# Designing a minibinder against an SseB N-terminal domain protein

The target was an SseB protein N-terminal domain-containing protein from Micromonosporaceae.

Target sequence: MSDSPLSDALAAYAGNRTDENWARFVAVFRNSIVGAVGAGPVSGGRSGAGFGVGRTTHGDGLPRILTFADPPVYARTFGQHFTVGVPGSVLLEMAAGDPDCAGILVNSATSETSVVITREAAEAALD

Starting binder sequence: SNLYLELFVPMEIFEDAVEHGELGEYMDALGEILEEGEAVVFIELTKDGLIIRFSNITKEQKEELKKEYEKLIKKVRKRQ

Backbone model:
Amino acid sequence: MSDSPLSDALAAYAGNRTDENWARFVAVFRNSIVGAVGAGPVSGGRSGAGFGVGRTTHGDGLPRILTFADPPVYARTFGQHFTVGVPGSVLLEMAAGDPDCAGILVNSATSETSVVITREAAEAALD
Amino acid sequence: SNLYLELFVPMEIFEDAVEHGELGEYMDALGEILEEGEAVVFIELTKDGLIIRFSNITKEQKEELKKEYEKLIKKVRKRQ
């Protein structure tokens, strides 16, 4: 059982990859607080999301923002100091605005429920 | 503070540390070391492992970050 609307939408799309389920997933992503690995300036021992988030090239080698659909479930991987909640709209803006970013990876590249939001899809979601 | 440090956690060690709940403990220890100051951190997960870069750290922080890295590596290697 999923712990969040975003995890539910991701699972629905991953299990049935229709345009409707994709649109619902992207809409939920945009309106959610999404888990990310904090990068950039550290204040009080905690990373802030203001200057950047961690990335991954795991999988196909293209750099993507590393995110998690359910932050509490994945906080254990990167600890509480470096697991941050970021509005999905902000993550979409970050991916769309960075020519060196290929998009957003939601969950691990090795996860059966991972999904890629391409840079182009992020741009479309912000229109 | 003006020092730089790059650490690389090989994928085998990263995966073992995640499996045993030790990567999060390691990352939280890093956060405690960086509690004071204005350190800047870069984090990237590659197919070969986890890259963590620190800039704007003090000499004392750099030494402590290295010690925590060595503790993680030794802990995982003792299981292997």
């Amino acid at each position: 059982m999923s712990d969040s609307p975003l995890s539910d939408a991701l699972a629905a799309y991953a299990g049935n990859r229709t345009d409707e389920n994709w649109a619902r997933f992207v809409a939920v992503f945009r309106n959610s607080i999404v888990g990310a690995v904090g990068a950039g300036p550290v204040s009080g021992g905690r990373s802030g999301a203001g200057f950047g988030v961690g990335r991954t090239t795991h999988g196909d080698g293209l750099p993507r923002i590393l995110t998690f659909a359910d932050p509490p479930v994945y906080a254990r991987t990167f600890g509480q100091h470096f697991t941050v909640g970021v509005p999905g709209s902000v993550l979409l803006e970050m991916a769309a605005g960075d020519p060196d970013c290929a998009g957003i990876l939601v969950n691990s590249a090795t996860s059966e429920t991972s999904v890629v939001i391409t840079r182009e899809a992020a741009e479309a979601a912000l229109d | 503070s003006n020092l730089y440090l790059e650490l690389f956690v090989p994928m085998e060690i990263f995966e073992d540390a995640v499996e045993h709940g030790e990567l999060g403990e390691y990352m939280d220890a890093l956060g405690e070391i960086l509690e004071e100051g204005e350190a800047v951190v870069f984090i990237e997960l590659t197919k070969d492992g986890l890259i963590i870069r620190f800039s704007n750290i003090t000499k004392e922080q750099k030494e402590e970050l290295k010690k925590e890295y060595e503790k993680l590596i030794k802990k995982v290697r003792k299981r292997q």

All structures, and every judgment of whether binding rose, fell or held, were computed rather than measured.

## The second helix and second strand

The first design made the substitutions D28N/E35T/V41Y in the starting binder, the initial template. Binder D28, in the second helix, had hydrogen-bonded to target Q80 and H81, loop residue E35 had touched target G44, and strand residue V41 had met target G40, V42 and F82. The change was predicted to destabilize the complex. N28 lost its bonds to target H81, and Y41 traded a backbone bond to target G40 for one to G38. Either could have cost binding.

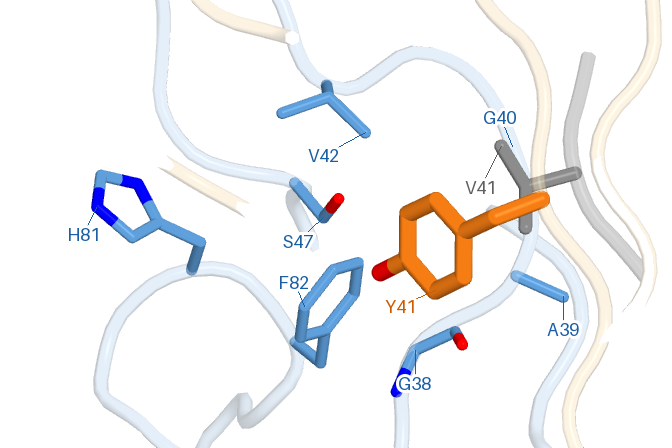
V41Y near target G38, G40, V42 and F82, with the old side chain gray, the new one orange and target residues blue. Only one of the repeated predictions is pictured each time, with dashes for its possible hydrogen bonds; a bond that most other predictions lack is treated as absent in the text.

I43L/L45G altered the second strand, where I43 had rested against target V37 and F82, and both residues had made backbone bonds within target R55–H58. Computationally, this binder bound far less favorably than the template. No reliable complex emerged. Glycine's flexibility may have loosened the strand pairing, although I43L could also have contributed.

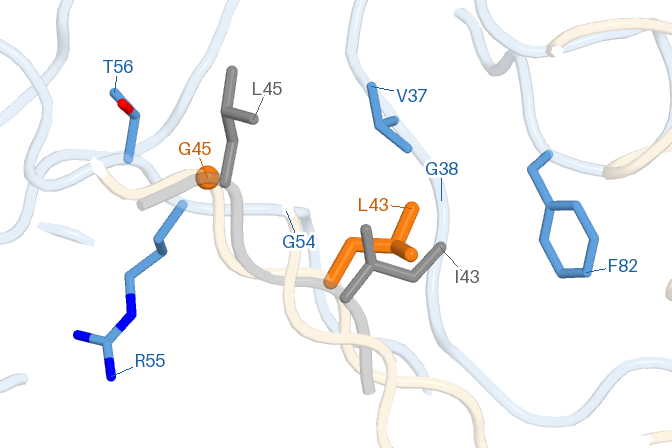
L45G and I43L beside target V37, R55, T56 and F82.

F14Y/E44V/L45Y changed L45 again, along with E44, which had hydrogen-bonded to target T57, and first-helix F14, which had touched target F78. Were the binder to adopt these, the expected result would be a large loss of binding. The model could not place it confidently. Valine lacks a hydrogen-bonding side chain, and tyrosine may have been too bulky at 45.

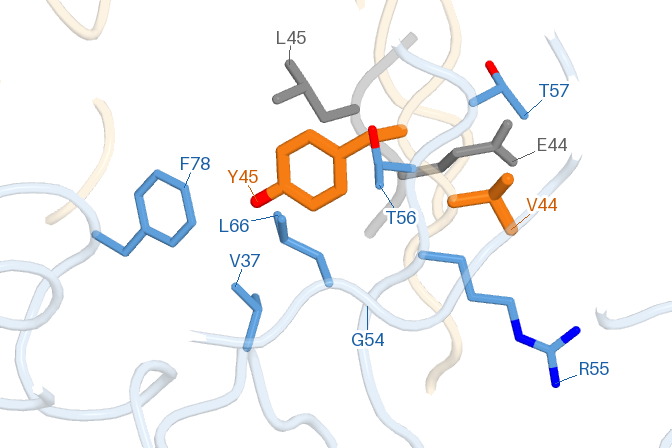
L45Y and E44V near target R55, T57 and L66.

G24E/D28E/L34I lay along the second helix. G24 had made a backbone bond to target T77, D28 had held target Q80 and H81, and L34 had touched target V42. The variant behaved in prediction as a compromised binder. Its position was uncertain, but adding a side chain at 24 or lengthening one at 28 could have crowded a close approach.

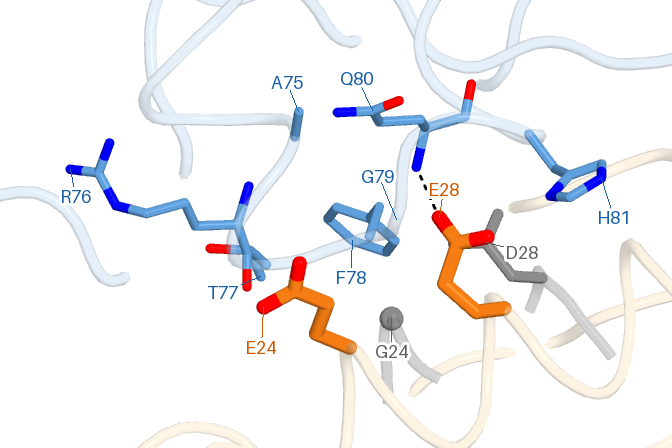
D28E and G24E beside target T77, Q80 and H81.

F14Y/M27L/E35R/E44A included second-helix M27, which had lain against target F78 and F82. The other three had contacted target F78, G44 and T57, respectively. For this variant, the interface was predicted to bind much worse. No dependable arrangement was found. Branched leucine may fit between aromatic rings less readily than flexible methionine, though the E44 bond was also removed.

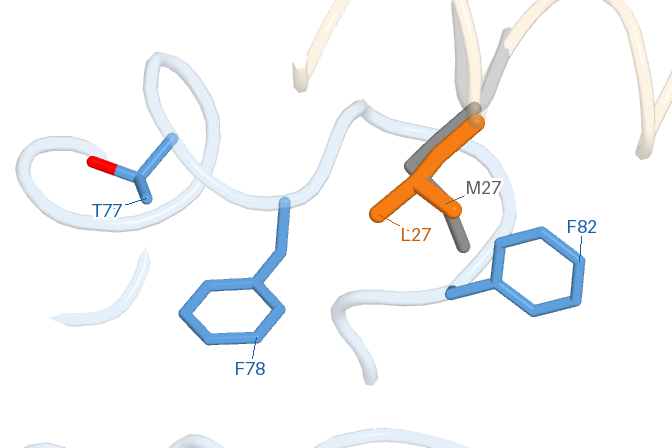
M27L near target F78 and F82.

## The start of the second strand and nearby loop

V40H/V41A replaced two valines: V40 had touched target G40 and P41, and V41 had bonded to target G40 while contacting V42 and F82. In this variant, the modelled interaction was strengthened, and it became the template. H40 kept the same neighbors, while A41 retained only the backbone bond. The contacts did not explain the gain.

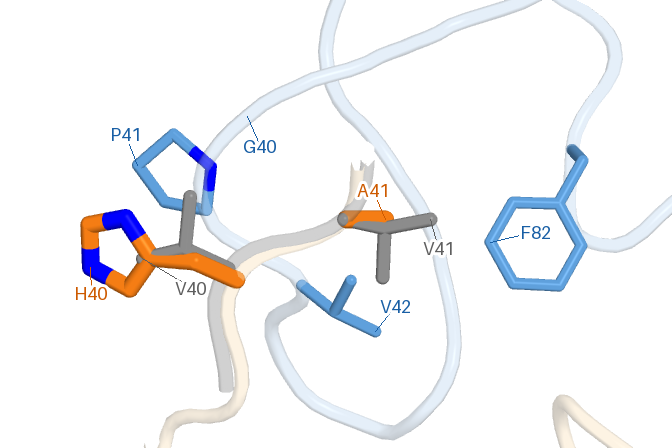
V41A and V40H beside target G40, P41, V42 and F82.

Next came E15R/E38F/A39V/H40I. Binder E15 had lacked a steady contact, E38 had grazed target V42, A39 had paired with that residue's backbone, and H40 had touched target G40 and P41. The set was predicted to destabilize the complex. V39 kept the backbone bond, but I40 lost target P41, while R15 and F38 made only glancing contacts that apparently offered little compensation.

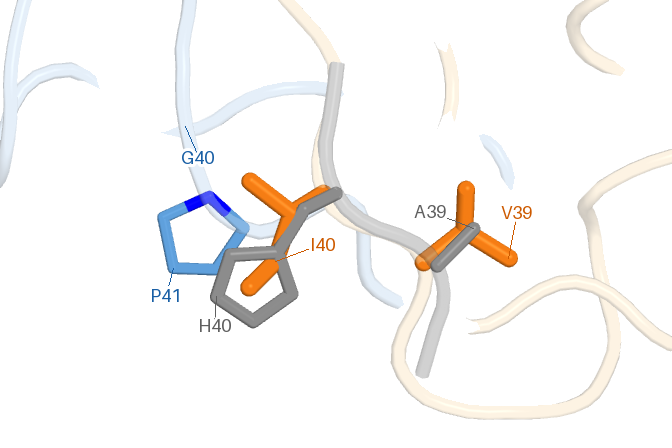
H40I and A39V near target G40 and P41.

## The helical face and its flanks

In L23K/E35K/A39N/E44K, second-helix L23 had leaned on target T77 and F78, E35 and A39 had met target G44 and V42, and E44 had contacted target R55 and T57. By computation, this binder compared very unfavorably with the template. It had no credible docked position. Lysine plausibly suited neither the nonpolar contact at 23 nor position 44, beside the target's positive R55.

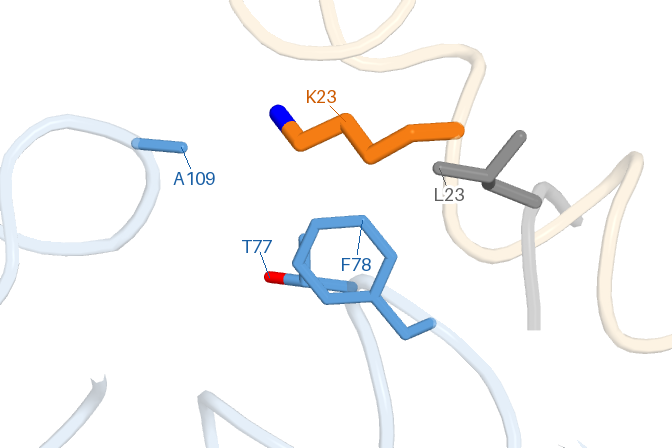
L23K near target T77 and F78.

F14I/L23M/F42D/K62R changed two residues that had touched target F78, F14 and L23, and two without steady contacts, F42 and K62. Taking these on would be expected to improve binding, and the design became the template. I14 only brushed target T77, M23 stayed against it, and D42 and R62 made no steady contact. Binder G24 shifted its backbone bond from target T77 to R76, and D28 lost its bond to the H81 side chain. The helix may have settled differently, but no single substitution could be credited.

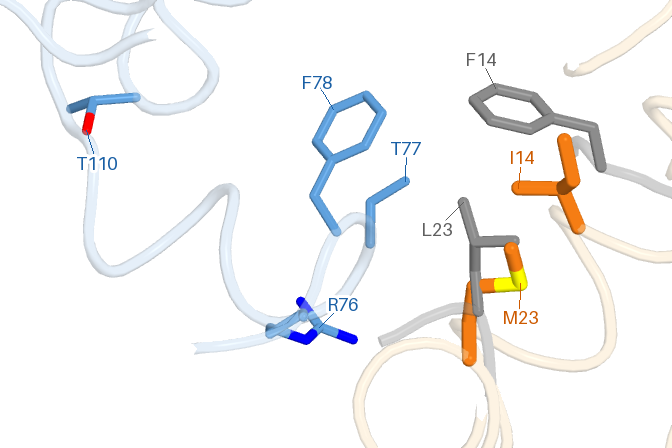
L23M and F14I near target R76, T77 and F78.

I14T/D28K/E35Y followed. I14 had skimmed target T77, D28 had bonded to the backbone of target Q80 and H81, and E35 now lacked a steady partner. The variant was modelled as a severely compromised binder. No trustworthy complex formed. Aspartate can accept hydrogen bonds from backbone NH groups, whereas the lysine side chain cannot, which may explain the loss.

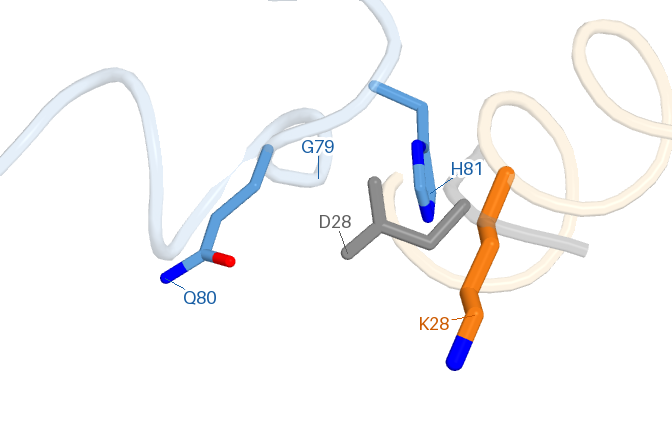
D28K beside target G79, Q80 and H81.

M23L/M27L/H40E replaced the methionines contacting target T77 (M23) and F78 and F82 (M27), plus H40, now against target S43. The interface was predicted to bind far worse. The binder's placement was unresolved. Leucine at 23 had been compatible with earlier templates, so M27L or H40E seemed likelier causes.

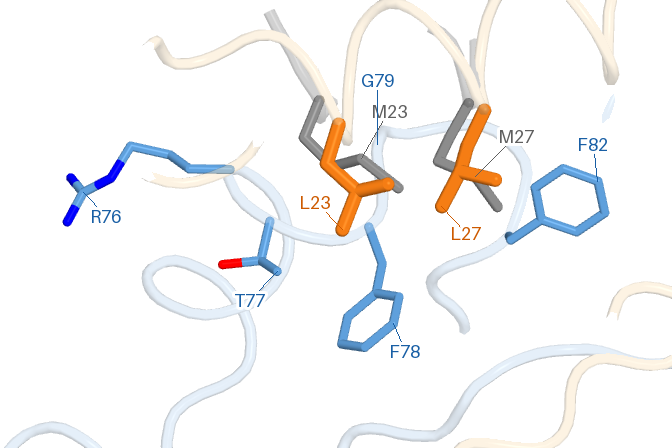
M27L and M23L near target T77, F78 and F82.

## Along the second strand

I14H/A41V changed I14, at the fringe of target T77, and A41, which now touched target F82. The computed interaction was weakened. H14 remained marginal, while V41 regained its contacts with target G40 and V42, and binder D28 again bonded to the target H81 side chain. More contacts did not mean better predicted binding, and the cause remained unclear.

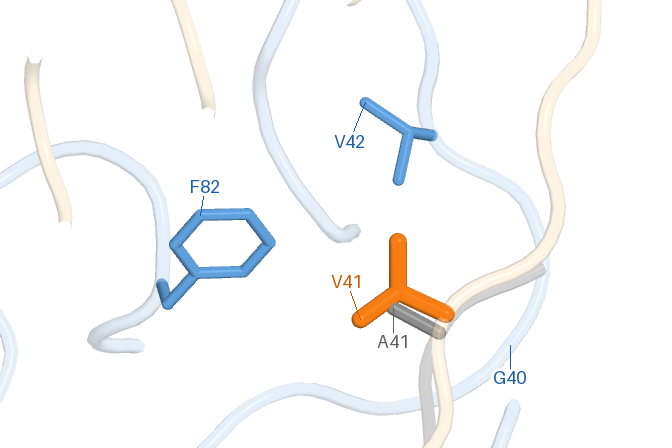
A41V beside target G40, V42 and F82.

M23L/M27L/H40E/L45I repeated an earlier trio and also changed L45, which had bonded along target R55–T57 and touched L66. It was predicted to destabilize the complex greatly. Again the model settled on no clear arrangement. Because the trio had fared similarly alone, this revealed little about isoleucine at 45.

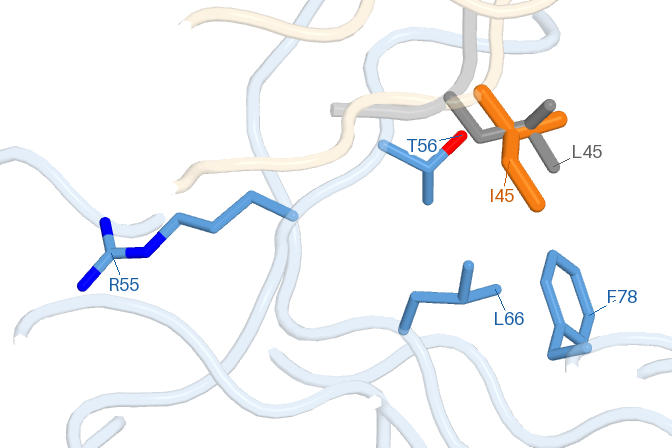
L45I near target R55, T56 and L66.

V18K/H40K changed first-helix V18, which had touched target T77 and bonded through its backbone to R76, and H40, which lay against target S43. Computationally, this binder bound comparably to the template, which was retained. K18 still touched target T77 but lost the bond, and K40 had no steady partner. Neither lost contact appeared essential.

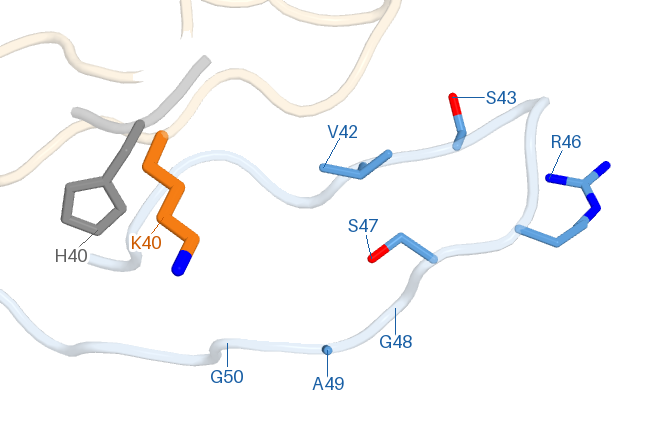
H40K near target V42, S43 and R46.

E35I/E44S replaced E35, which had no steady contact, and E44, hydrogen-bonded to target T57. Adopting the pair would bring a large predicted loss of binding. I35 gained contact with target G44, but S44 merely grazed target R55. Serine was probably too short to reach target T57, and it also gave up a negative charge near R55.

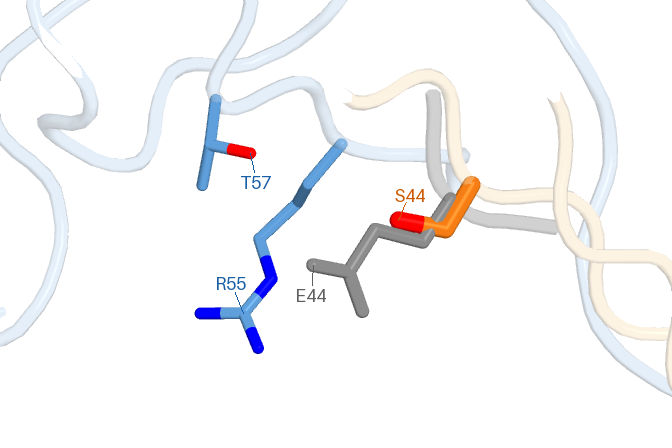
E44S beside target R55 and T57.

## Around the target's glycine-rich loop

In E32D/A41Q/K47T, second-helix E32 had lacked a steady contact, A41 had touched target F82, and loop residue K47 had rested against target H58. The variant behaved as an improved binder in prediction and became the template. Q41 hydrogen-bonded to target S47 and the G38 and G40 backbones while contacting V42 and F82. T47 bonded to the target G59 backbone, and D32 brushed target H81. Glutamine's slim stem and polar tip plausibly suited this mixed site, though T47 may have shared the credit.

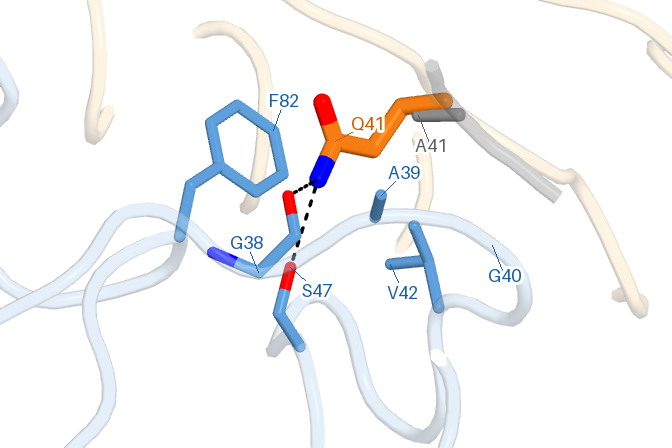
A41Q among target G38, G40, V42, S47 and F82.

I14V/D32E/L34F/A39V changed I14 and D32, lightly touching target T77 and H81, and L34 and A39, both engaging target V42. The modelled interface bound much worse. V14 and E32 stayed peripheral, V39 kept its bond, and F34 added contacts with target F82 and G45. However, binder D28 lost a bond to target H81, and E35 lost target G44. The larger ring may have displaced the helix.

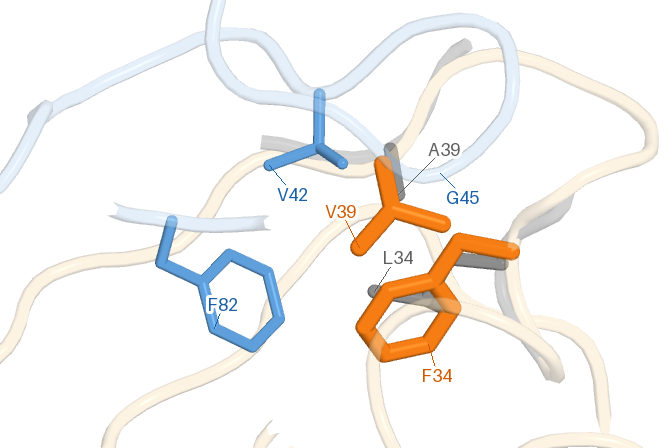
L34F and A39V near target V42, G45 and F82.

## What the target wants from a binder

The best design carried F14I/L23M/E32D/V40H/A41Q/F42D/K47T/K62R, with position 41 having begun as valine, and was predicted to bind far better than the start, with a confidently modelled interface.

Final binder sequence: SNLYLELFVPMEIIEDAVEHGEMGEYMDALGDILEEGEAHQDIELTTDGLIIRFSNITKEQREELKKEYEKLIKKVRKRQ

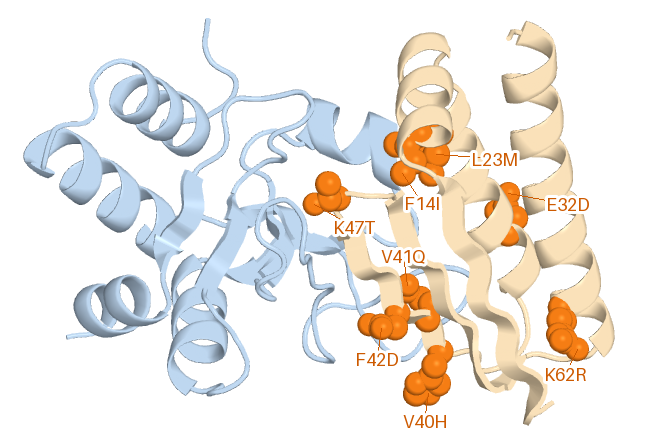
The final complex, with the target pale blue, the binder pale orange and side chains differing from the start as orange spheres.

The predictions favored nonpolar binder side chains around target F78 and F82, supplied by M27, L30, I43 and L50, with M23 against target T77 and L34 against target V42. They also favored backbone pairing, from binder A39 and Q41 to target V42 and G40, and from binder L45 to target R55–H58. Polar contacts completed the fit: short, acidic D28 at target Q80 and H81, long, acidic E44 at target T57, Q41 at target G38 and S47, and T47 at target G59. Glycine at binder position 24 appeared to let the helix approach closely.

Every design that replaced binder M27, D28, L34, E35, A39, E44 or L45 was predicted to bind worse, though always alongside other substitutions. The predictions therefore favor keeping these, and especially avoiding lysine at 28 or 44 and aromatic bulk at 34 or 45. Binder positions 18 and 40 appeared more forgiving.